The target is the PTS EIIA type-2 domain-containing protein from a Poribacteria bacterium.

Target sequence: MNLSEALMAGGIKELSSSEKYGAINELIELADQKGLLNDKAKFKEAVVNRERQQSTGLENGVAVPHALSEGVREVFACLGISKDGVEFQTLDGKPAKLIFLIGAPPAMNTDYLSVLSKVARMFIRPEMRRKVLEAPSPEDVMRIIKEEELRMSGGVLFR

Starting minibinder: QKLDLADFLKAAKILRLGEDEILAFGKAYYKAGLIKNEEEFIEAAKKYDINEEKAIKIAKKIFKQ

Predicted structure:
């Protein structure tokens, strides 16, 4: 499953919160508004419990809060963007500016891990982080991600 | 079927995935025929900075199923 497919389900928004659990809650609310959650409280518990075990704040302003939960209908990703950054207890101590909330039902474990891995591979690249942070709209963010997916697959437009 | 074992383990290092998450992926990949044996998993895991003792522990759990 491609990251762009998961993001079409969940969506992209600018974050208002400057702290970890406020930002996670904003993205859980977005997923709920999209009809992706059978049980919002159950999913929130799973995400918070996973985050408490070890911060998902990576290096260079990226965080990936995530969980498998019976409270999720299908694999999704929500992207939160914060120009000012969110305190996320990241590996390098920098605020997180790109926050990917990823959820799935346990039965879709393989697709869930594929989406997680694609976020990591794509956003290890400084150019991708810069392009997404500087994008003027969610539509441009989605275009940037889809273009990178084509490059990563060695894809040529044939279809 | 686009994510091979090496790509997953690189991502697992970047994401700081826990042992349970790596085990769940390894079992799914073994069931799909995408990893062949314990040695293949252990060598890939060591390449991405999973210590040998931990890699052997996880590999035994993947292939005992």
């Amino acid at each position: 499953m491609n990251l762009s497919e998961a993001l079409m389900a969940g969506g992209i928004k600018e974050l208002s919160s400057s702290e970890k659990y406020g930002a996670i809650n904003e993205l859980i609310e977005l997923a709920d508004q999209k009809g992706l959650l059978n049980d919002k409280a159950k999913f929130k518990e799973a995400v918070v419990n996973r985050e408490r075990q070890q911060s998902t704040g990576l290096e260079n302003g990226v965080a990936v809060p995530h969980a498998l939960s019976e409270g999720v209908r299908e694999v999704f990703a929500c992207l939160g963007i914060s120009k000012d950054g969110v305190e996320f207890q990241t590996l390098d101590g920098k605020p997180a500016k790109l926050i990917f909330l990823i959820g799935a039902p346990p039965a879709m474990n393989t697709d869930y891990l594929s989406v997680l891995s694609k976020v990591a591979r794509m956003f290890i690249r400084p150019e991708m982080r810069r392009k997404v942070l500087e994008a003027p709209s969610p539509e441009d963010v989605m275009r940037i991600i889809k273009e990178e997916e084509l490059r990563m697959s060695g894809g040529v437009l044939f279809r | 079927q686009k994510l091979d074992l090496a790509d997953f383990l690189k991502a697992a290092k970047i994401l700081r995935l826990g042992e349970d998450e790596i085990l769940a992926f390894g079992k799914a990949y073994y069931k799909a025929g995408l990893i062949k044996n314990e040695e293949e998993f252990i060598e890939a895991a060591k390449k991405y900075d999973i210590n040998e003792e931990k890699a052997i522990k996880i590999a035994k759990k993947i292939f005992k199923q």

Every structure and binding outcome described here was predicted by computation, and none was measured.

## Trial 1: L3→P, F8→L and I42→V

In the starting binder, L3 rested against target S117, F8 in helix 1 only grazed it, and I42 in helix 3 had no consistent target contact. With L3→P, F8→L and I42→V together, predicted binding was essentially unchanged, so the starting design was kept. P3 lost the serine contact, while binder L8 and Y29 met target L113 and binder F25 reached target Y112. These gains and losses may have cancelled out.

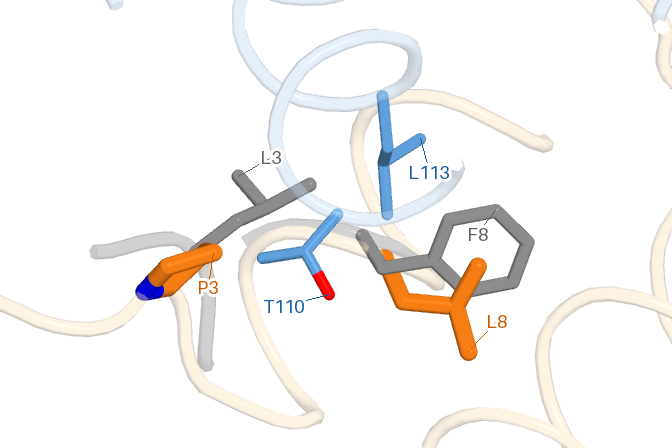
L3→P and F8→L near target T110 and L113, with the old binder overlaid on the new pose (old side chains gray, new ones orange, target residues blue). Only one of the repeated predictions is pictured each time, with dashes for its possible hydrogen bonds; a bond that most other predictions lack is treated as absent in the text.

## Trial 2: D4→T and G18→T

The swaps D4→T and G18→T changed two binder loop residues that made no lasting contact with the target. Predicted binding improved, and this became the best design so far. T4 stayed free, while T18 brushed target R50 and Q53. Binder R16 traded a hydrogen bond with target S55 for one with Q54, and binder L3 and F25 picked up target S114 and Y112, respectively. The binder may have settled more favorably, though neither swap can be credited alone.

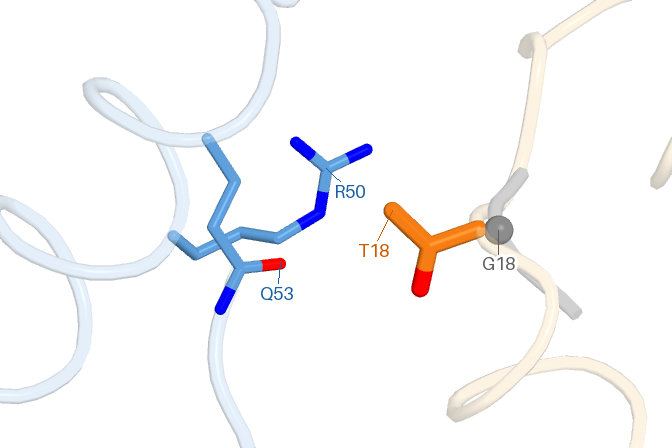
G18→T beside target R50 and Q53.

## Trial 3: Q1→D and E21→P

Q1→D altered the binder's first residue, which skimmed target M1, N2, S114 and K118. E21→P replaced a helix 2 glutamate that lay against target R50, formed a salt bridge with it and hydrogen-bonded to target H66. The variant scored below the best design so far and was dropped. D1 lightly touched target K118 and S153, and P21 only grazed target L113. Losing the glutamate's polar bonds was a likely cause.

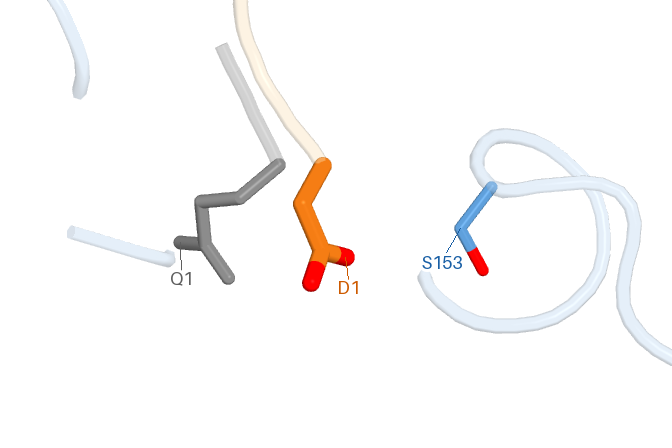
Q1→D near target S153, with the old binder overlaid on the new pose.

## Trial 4: I14→G, L17→E and A28→F

Binder I14, in helix 1, sat against target A120. Loop residue L17 brushed target R50, H66 and L113, and A28 in helix 2 brushed target N109 and T110. Combining I14→G, L17→E and A28→F greatly reduced predicted binding, and the binder could not be placed reliably. Lost packing, a new charge and added bulk could each have contributed.

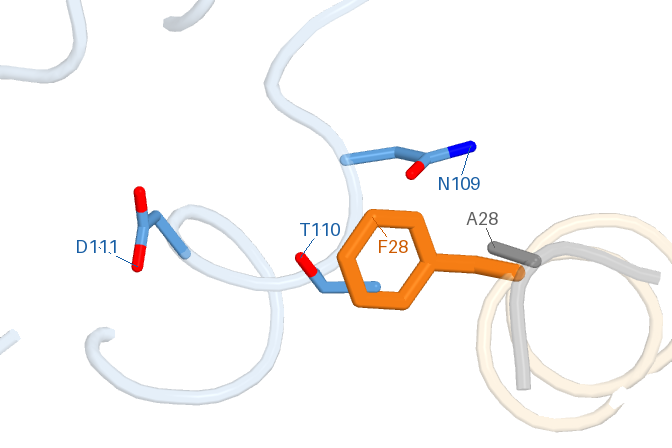
A28→F near target N109, T110 and D111, with the variant overlaid on the earlier design's pose.

## Trial 5: R16→L

R16→L replaced a binder loop arginine that leaned on target L91 and made a backbone hydrogen bond to target Q54. Predicted binding was about the same, and arginine was retained. Leucine preserved both interactions, adding a backbone bond to target R50 and contact with target L58. Backbone bonds need no particular side chain, which may explain why the charge was dispensable.

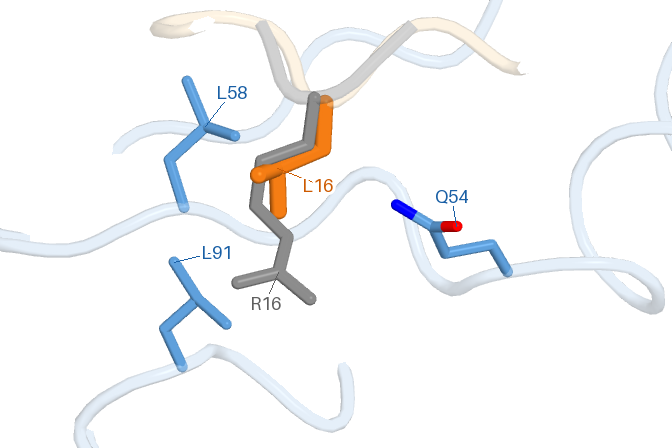
R16→L among target Q54, L58 and L91.

## Trial 6: F8→W and F25→I

Binder F8 and F25 both lay against target L113, and F25, in helix 2, also reached target N109 and Y112. With F8→W and F25→I, predicted binding was reduced. Both new residues still met L113, but I25 missed the other partners. The phenylalanine ring probably covered this patch better, although the bulky tryptophan may also have carried a cost.

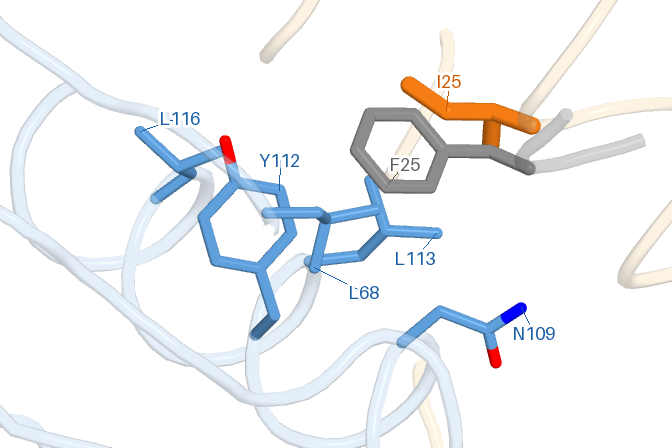
F25→I with target L68, N109, Y112, L113 and L116.

## Trial 7: Q1→L and E21→D

Q1→L changed the binder's tip, loosely in touch with target M1, N2, S114 and K118, while E21→D shortened the acid bonded to target R50 and H66. The pair scored far below the best design so far and gave no dependable bound arrangement. Aspartate keeps the charge but is one methylene shorter, so reach may matter here, though the swap was not tested alone.

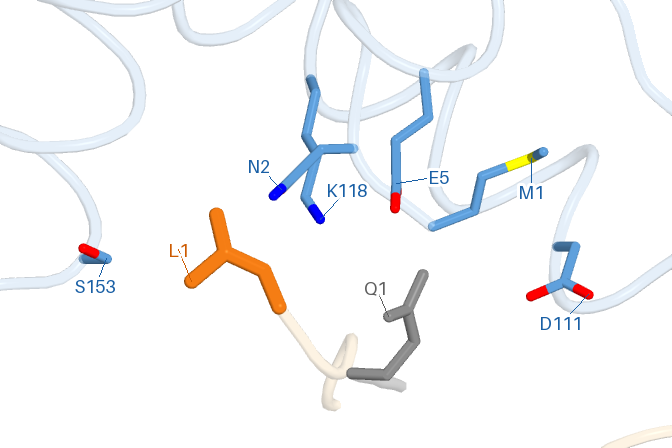
Q1→L near target M1, N2 and K118, with the variant overlaid on the earlier design's pose.

## Trial 8: E21→I

The single swap E21→I put a hydrophobic side chain where the binder had bonded to target R50 and H66. Predicted binding was sharply reduced, and the binder's placement became uncertain. This trial isolated position 21. Isoleucine's side chain can form neither a salt bridge nor a hydrogen bond, which suggests that those interactions helped anchor the complex.

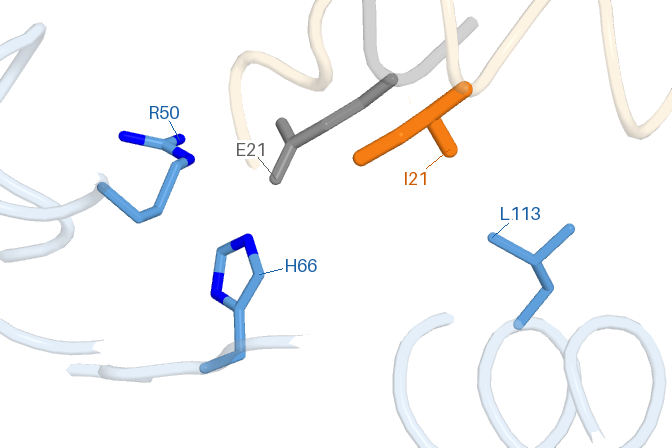
E21→I with target R50, H66 and L113.

## Trial 9: L17→F

L17→F enlarged a binder loop residue that had only glancing contact with target R50, H66 and L113. The variant scored above the best design so far and replaced it. F17 settled against target L113 and L116. Its larger ring probably filled space over these hydrophobic residues that leucine had left open.

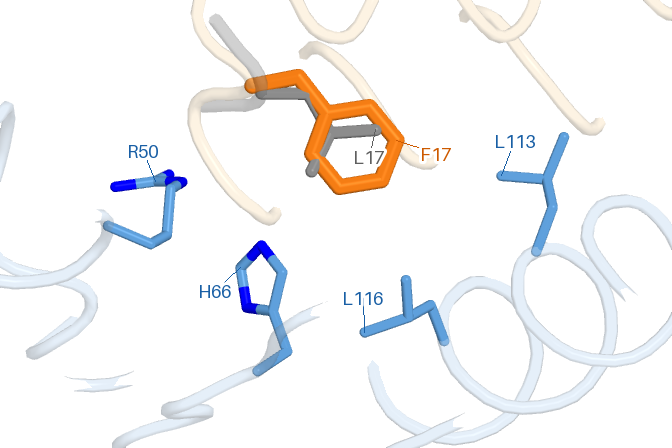
L17→F with target R50, H66, L113 and L116.

## Trial 10: I14→M

Binder I14 now rested on target A120 and I124. The swap I14→M reduced predicted binding and was discarded. Methionine touched the same residues, so the contacts do not explain the loss. One possibility is that its more flexible chain was costlier to hold in place.

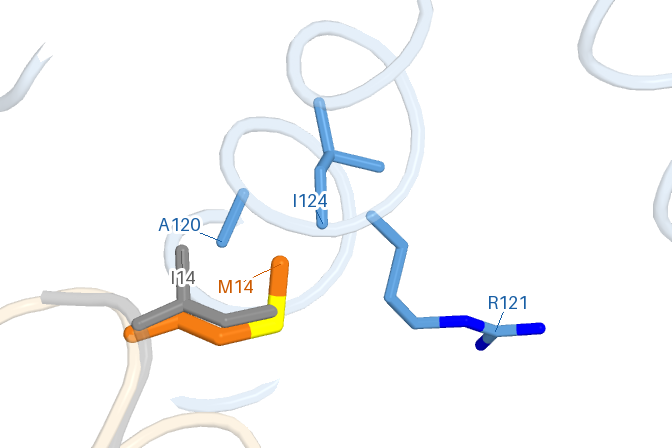
I14→M beside target A120, R121 and I124.

## Trial 11: K10→F

K10→F replaced a lysine in binder helix 1 that sat close to target R121, another positive residue. Predicted binding improved, and the swap was carried forward. F10 lay against target A120 and R121. The change probably helped in two ways, removing charge repulsion and offering a flat ring to the alanine and the arginine's long side chain.

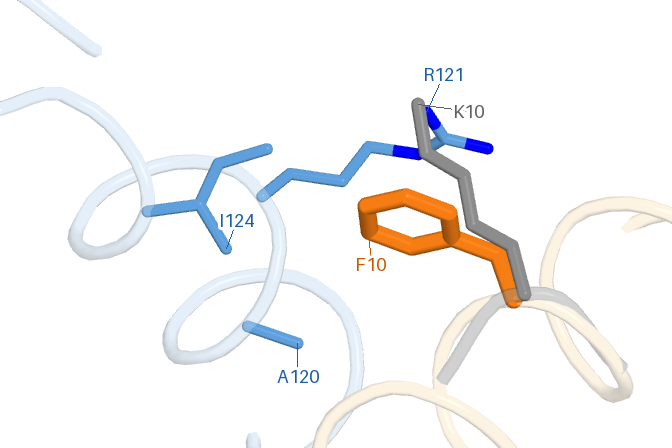
K10→F beside target A120, R121 and I124.

## Trial 12: R16→Q and F25→M

Binder R16 contacted target Q54 and L91, while binder F25 spanned target N109, Y112 and L113. Together, R16→Q and F25→M scored below the best design so far. Q16 kept the backbone bond to Q54 and the contact with L91 but no longer packed against Q54, and M25 lost N109. Since position 16 had tolerated leucine, the missing ring at 25 was the likelier cause.

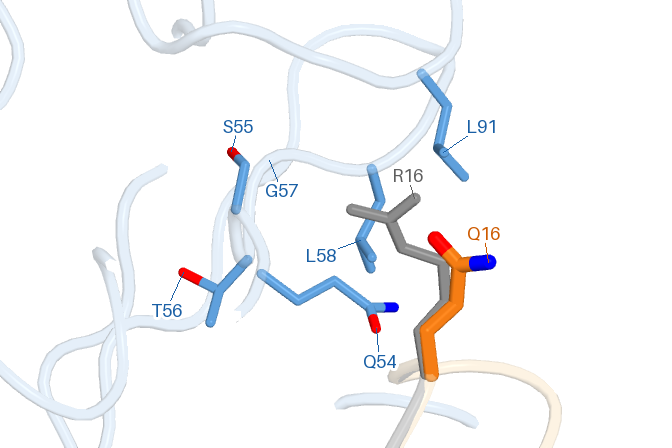
R16→Q near the target loop from Q54 to L58 and target L91.

## Trial 13: L3→P, Y29→L and Y48→N

Binder L3 touched target L113 and S114, Y29 in helix 2 touched target L113, and Y48 in helix 3 had no regular target partner. With L3→P, Y29→L and Y48→N, predicted binding improved, and all three swaps were kept. P3 added target T110, L29 stayed on L113, and the backbones of binder Q1 and target M1 formed a hydrogen bond. Proline may have steadied the binder's N-terminus, but it had also been part of the neutral combination in trial 1, so the source of the gain is uncertain.

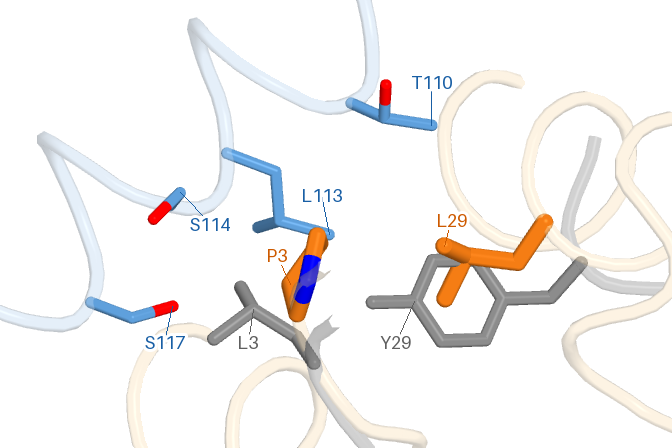
L3→P and Y29→L with target T110, L113, S114 and S117.

## Trial 14: F8→M, F10→L and E21→A

The swaps F8→M, F10→L and E21→A changed, in turn, binder residues facing target L113, target A120 and R121, and target R50 and H66. Predicted binding was reduced. M8 still met L113, but L10 and A21 no longer engaged the target, and binder R16 shifted its hydrogen bonding from target Q54 to S55 and G57. Losing the ring at 10, the acid at 21 or both could account for the decline.

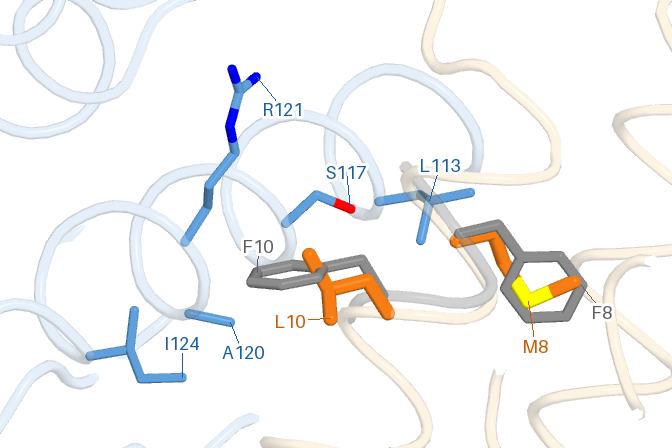
F10→L and F8→M with target L113, S117, A120, R121 and I124.

## Trial 15: F8→V and E21→K

F8→V shrank a binder side chain on target L113, and E21→K reversed the charge facing target R50 and H66. This variant scored far below the best design so far. V8 kept its partner, but K21 found none. Despite some new contacts elsewhere, binder P3, I14 and L15 lost target L113, I124 and A120, respectively. Lysine probably added repulsion from R50 to the loss of the salt bridge.

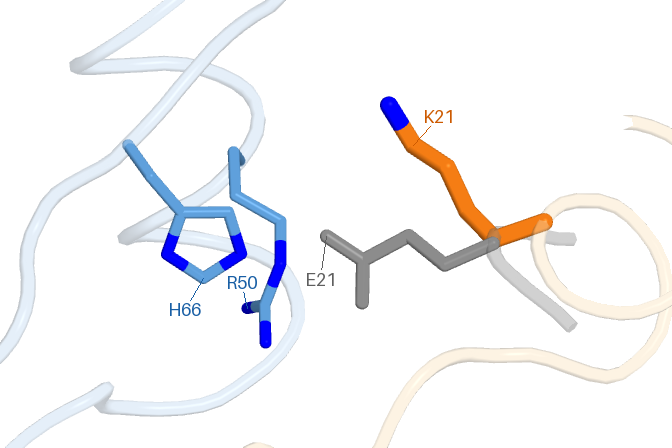
E21→K with target R50 and H66.

## Trial 16: Q1→N

Q1→N shortened the binder residue whose backbone was hydrogen-bonded to that of target M1. Predicted binding was effectively unchanged, so glutamine stayed. N1 made the same bond, as might be expected of an interaction involving neither side chain.

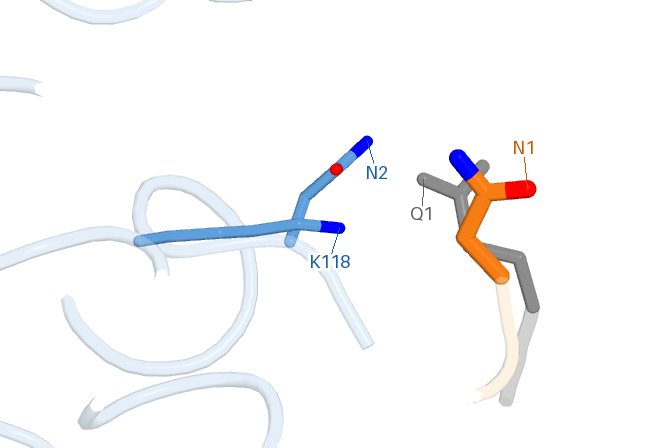
Q1→N near target N2 and K118.

## Trial 17: A6→D and K13→H

In binder helix 1, A6 just reached target R121, and K13 had no persistent target contact. A6→D with K13→H improved predicted binding, and both swaps were adopted. D6 formed a salt bridge with R121, while H13 remained unengaged. Binder R16 also gained a backbone bond to target R50 and packing against target Q54. The new charge pair is the most plausible explanation, although a contribution from H13 cannot be excluded.

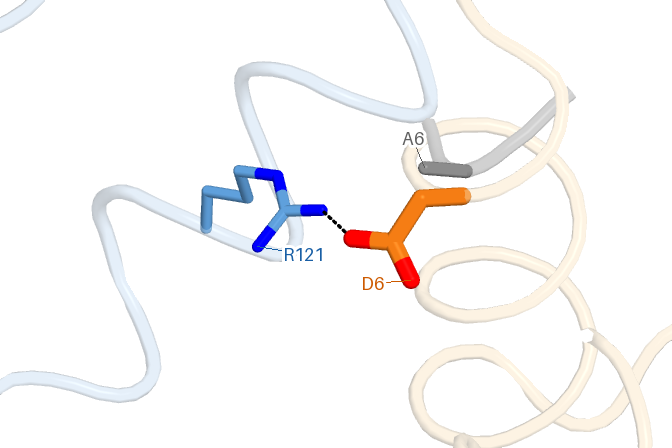
A6→D beside target R121.

## Trial 18: A11→K and L15→I

Further along helix 1, binder A11 sat against target S117, and binder L15 nestled among target V64, L116 and A120. A11→K with L15→I greatly reduced predicted binding, leaving no trustworthy model of the complex, and both swaps were dropped. Lysine may have been too large for alanine's place, or isoleucine's branching may have fitted the hydrophobic patch poorly.

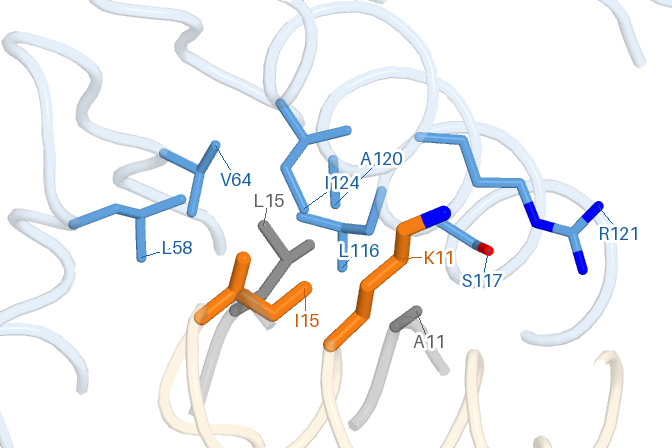
L15→I and A11→K near target V64, L116, S117 and A120.

## The resulting design

The best design overall came from trial 17 and scored far above the starting design, with a confidently predicted interface. It carried L3→P, D4→T, A6→D, K10→F, K13→H, L17→F, G18→T, Y29→L and Y48→N.

Final sequence: QKPTLDDFLFAAHILRFTEDEILAFGKALYKAGLIKNEEEFIEAAKKNDINEEKAIKIAKKIFKQ

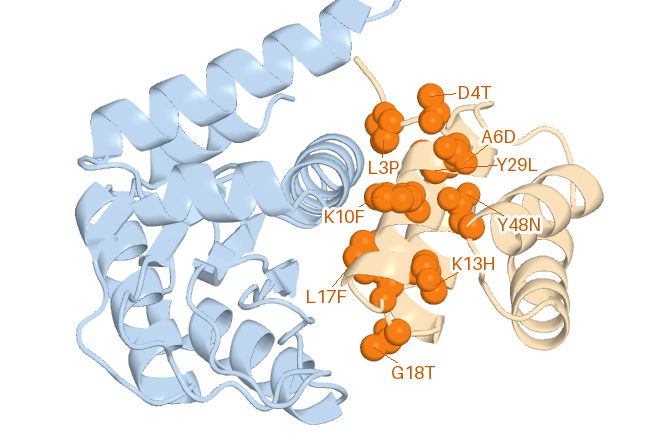
The whole final complex, with the target pale blue, the binder pale orange and side chains that differ from the start as orange spheres.

## What this target wants from a binder

The predictions favor hydrophobic coverage of the target's helical surface at L113, L116, A120 and I124. Phenylalanines at binder positions 10 and 17 have the clearest support, since each improved predicted binding alone, and isoleucine was preferred to methionine at 14. Combined swaps suggest keeping the ring of binder F25, the small A11 and the leucine at 15. Binder P3, F8 and L29 add to the cluster around target L113, though their individual value is unresolved.

The predictions also favor acids opposite the target's arginines. Binder E21 pairs with target R50 and H66, and every variant that replaced it scored lower, even the one with aspartate. Binder D6 and D7 pair with target R121. Binder positions 1 and 16 hydrogen-bond through their backbones and each tolerated a different side chain. The changes to avoid, on this evidence, are placing lysine opposite target R50 or R121, shortening or removing the glutamate at binder position 21, and trading the rings at 10, 17 and 25 for smaller side chains.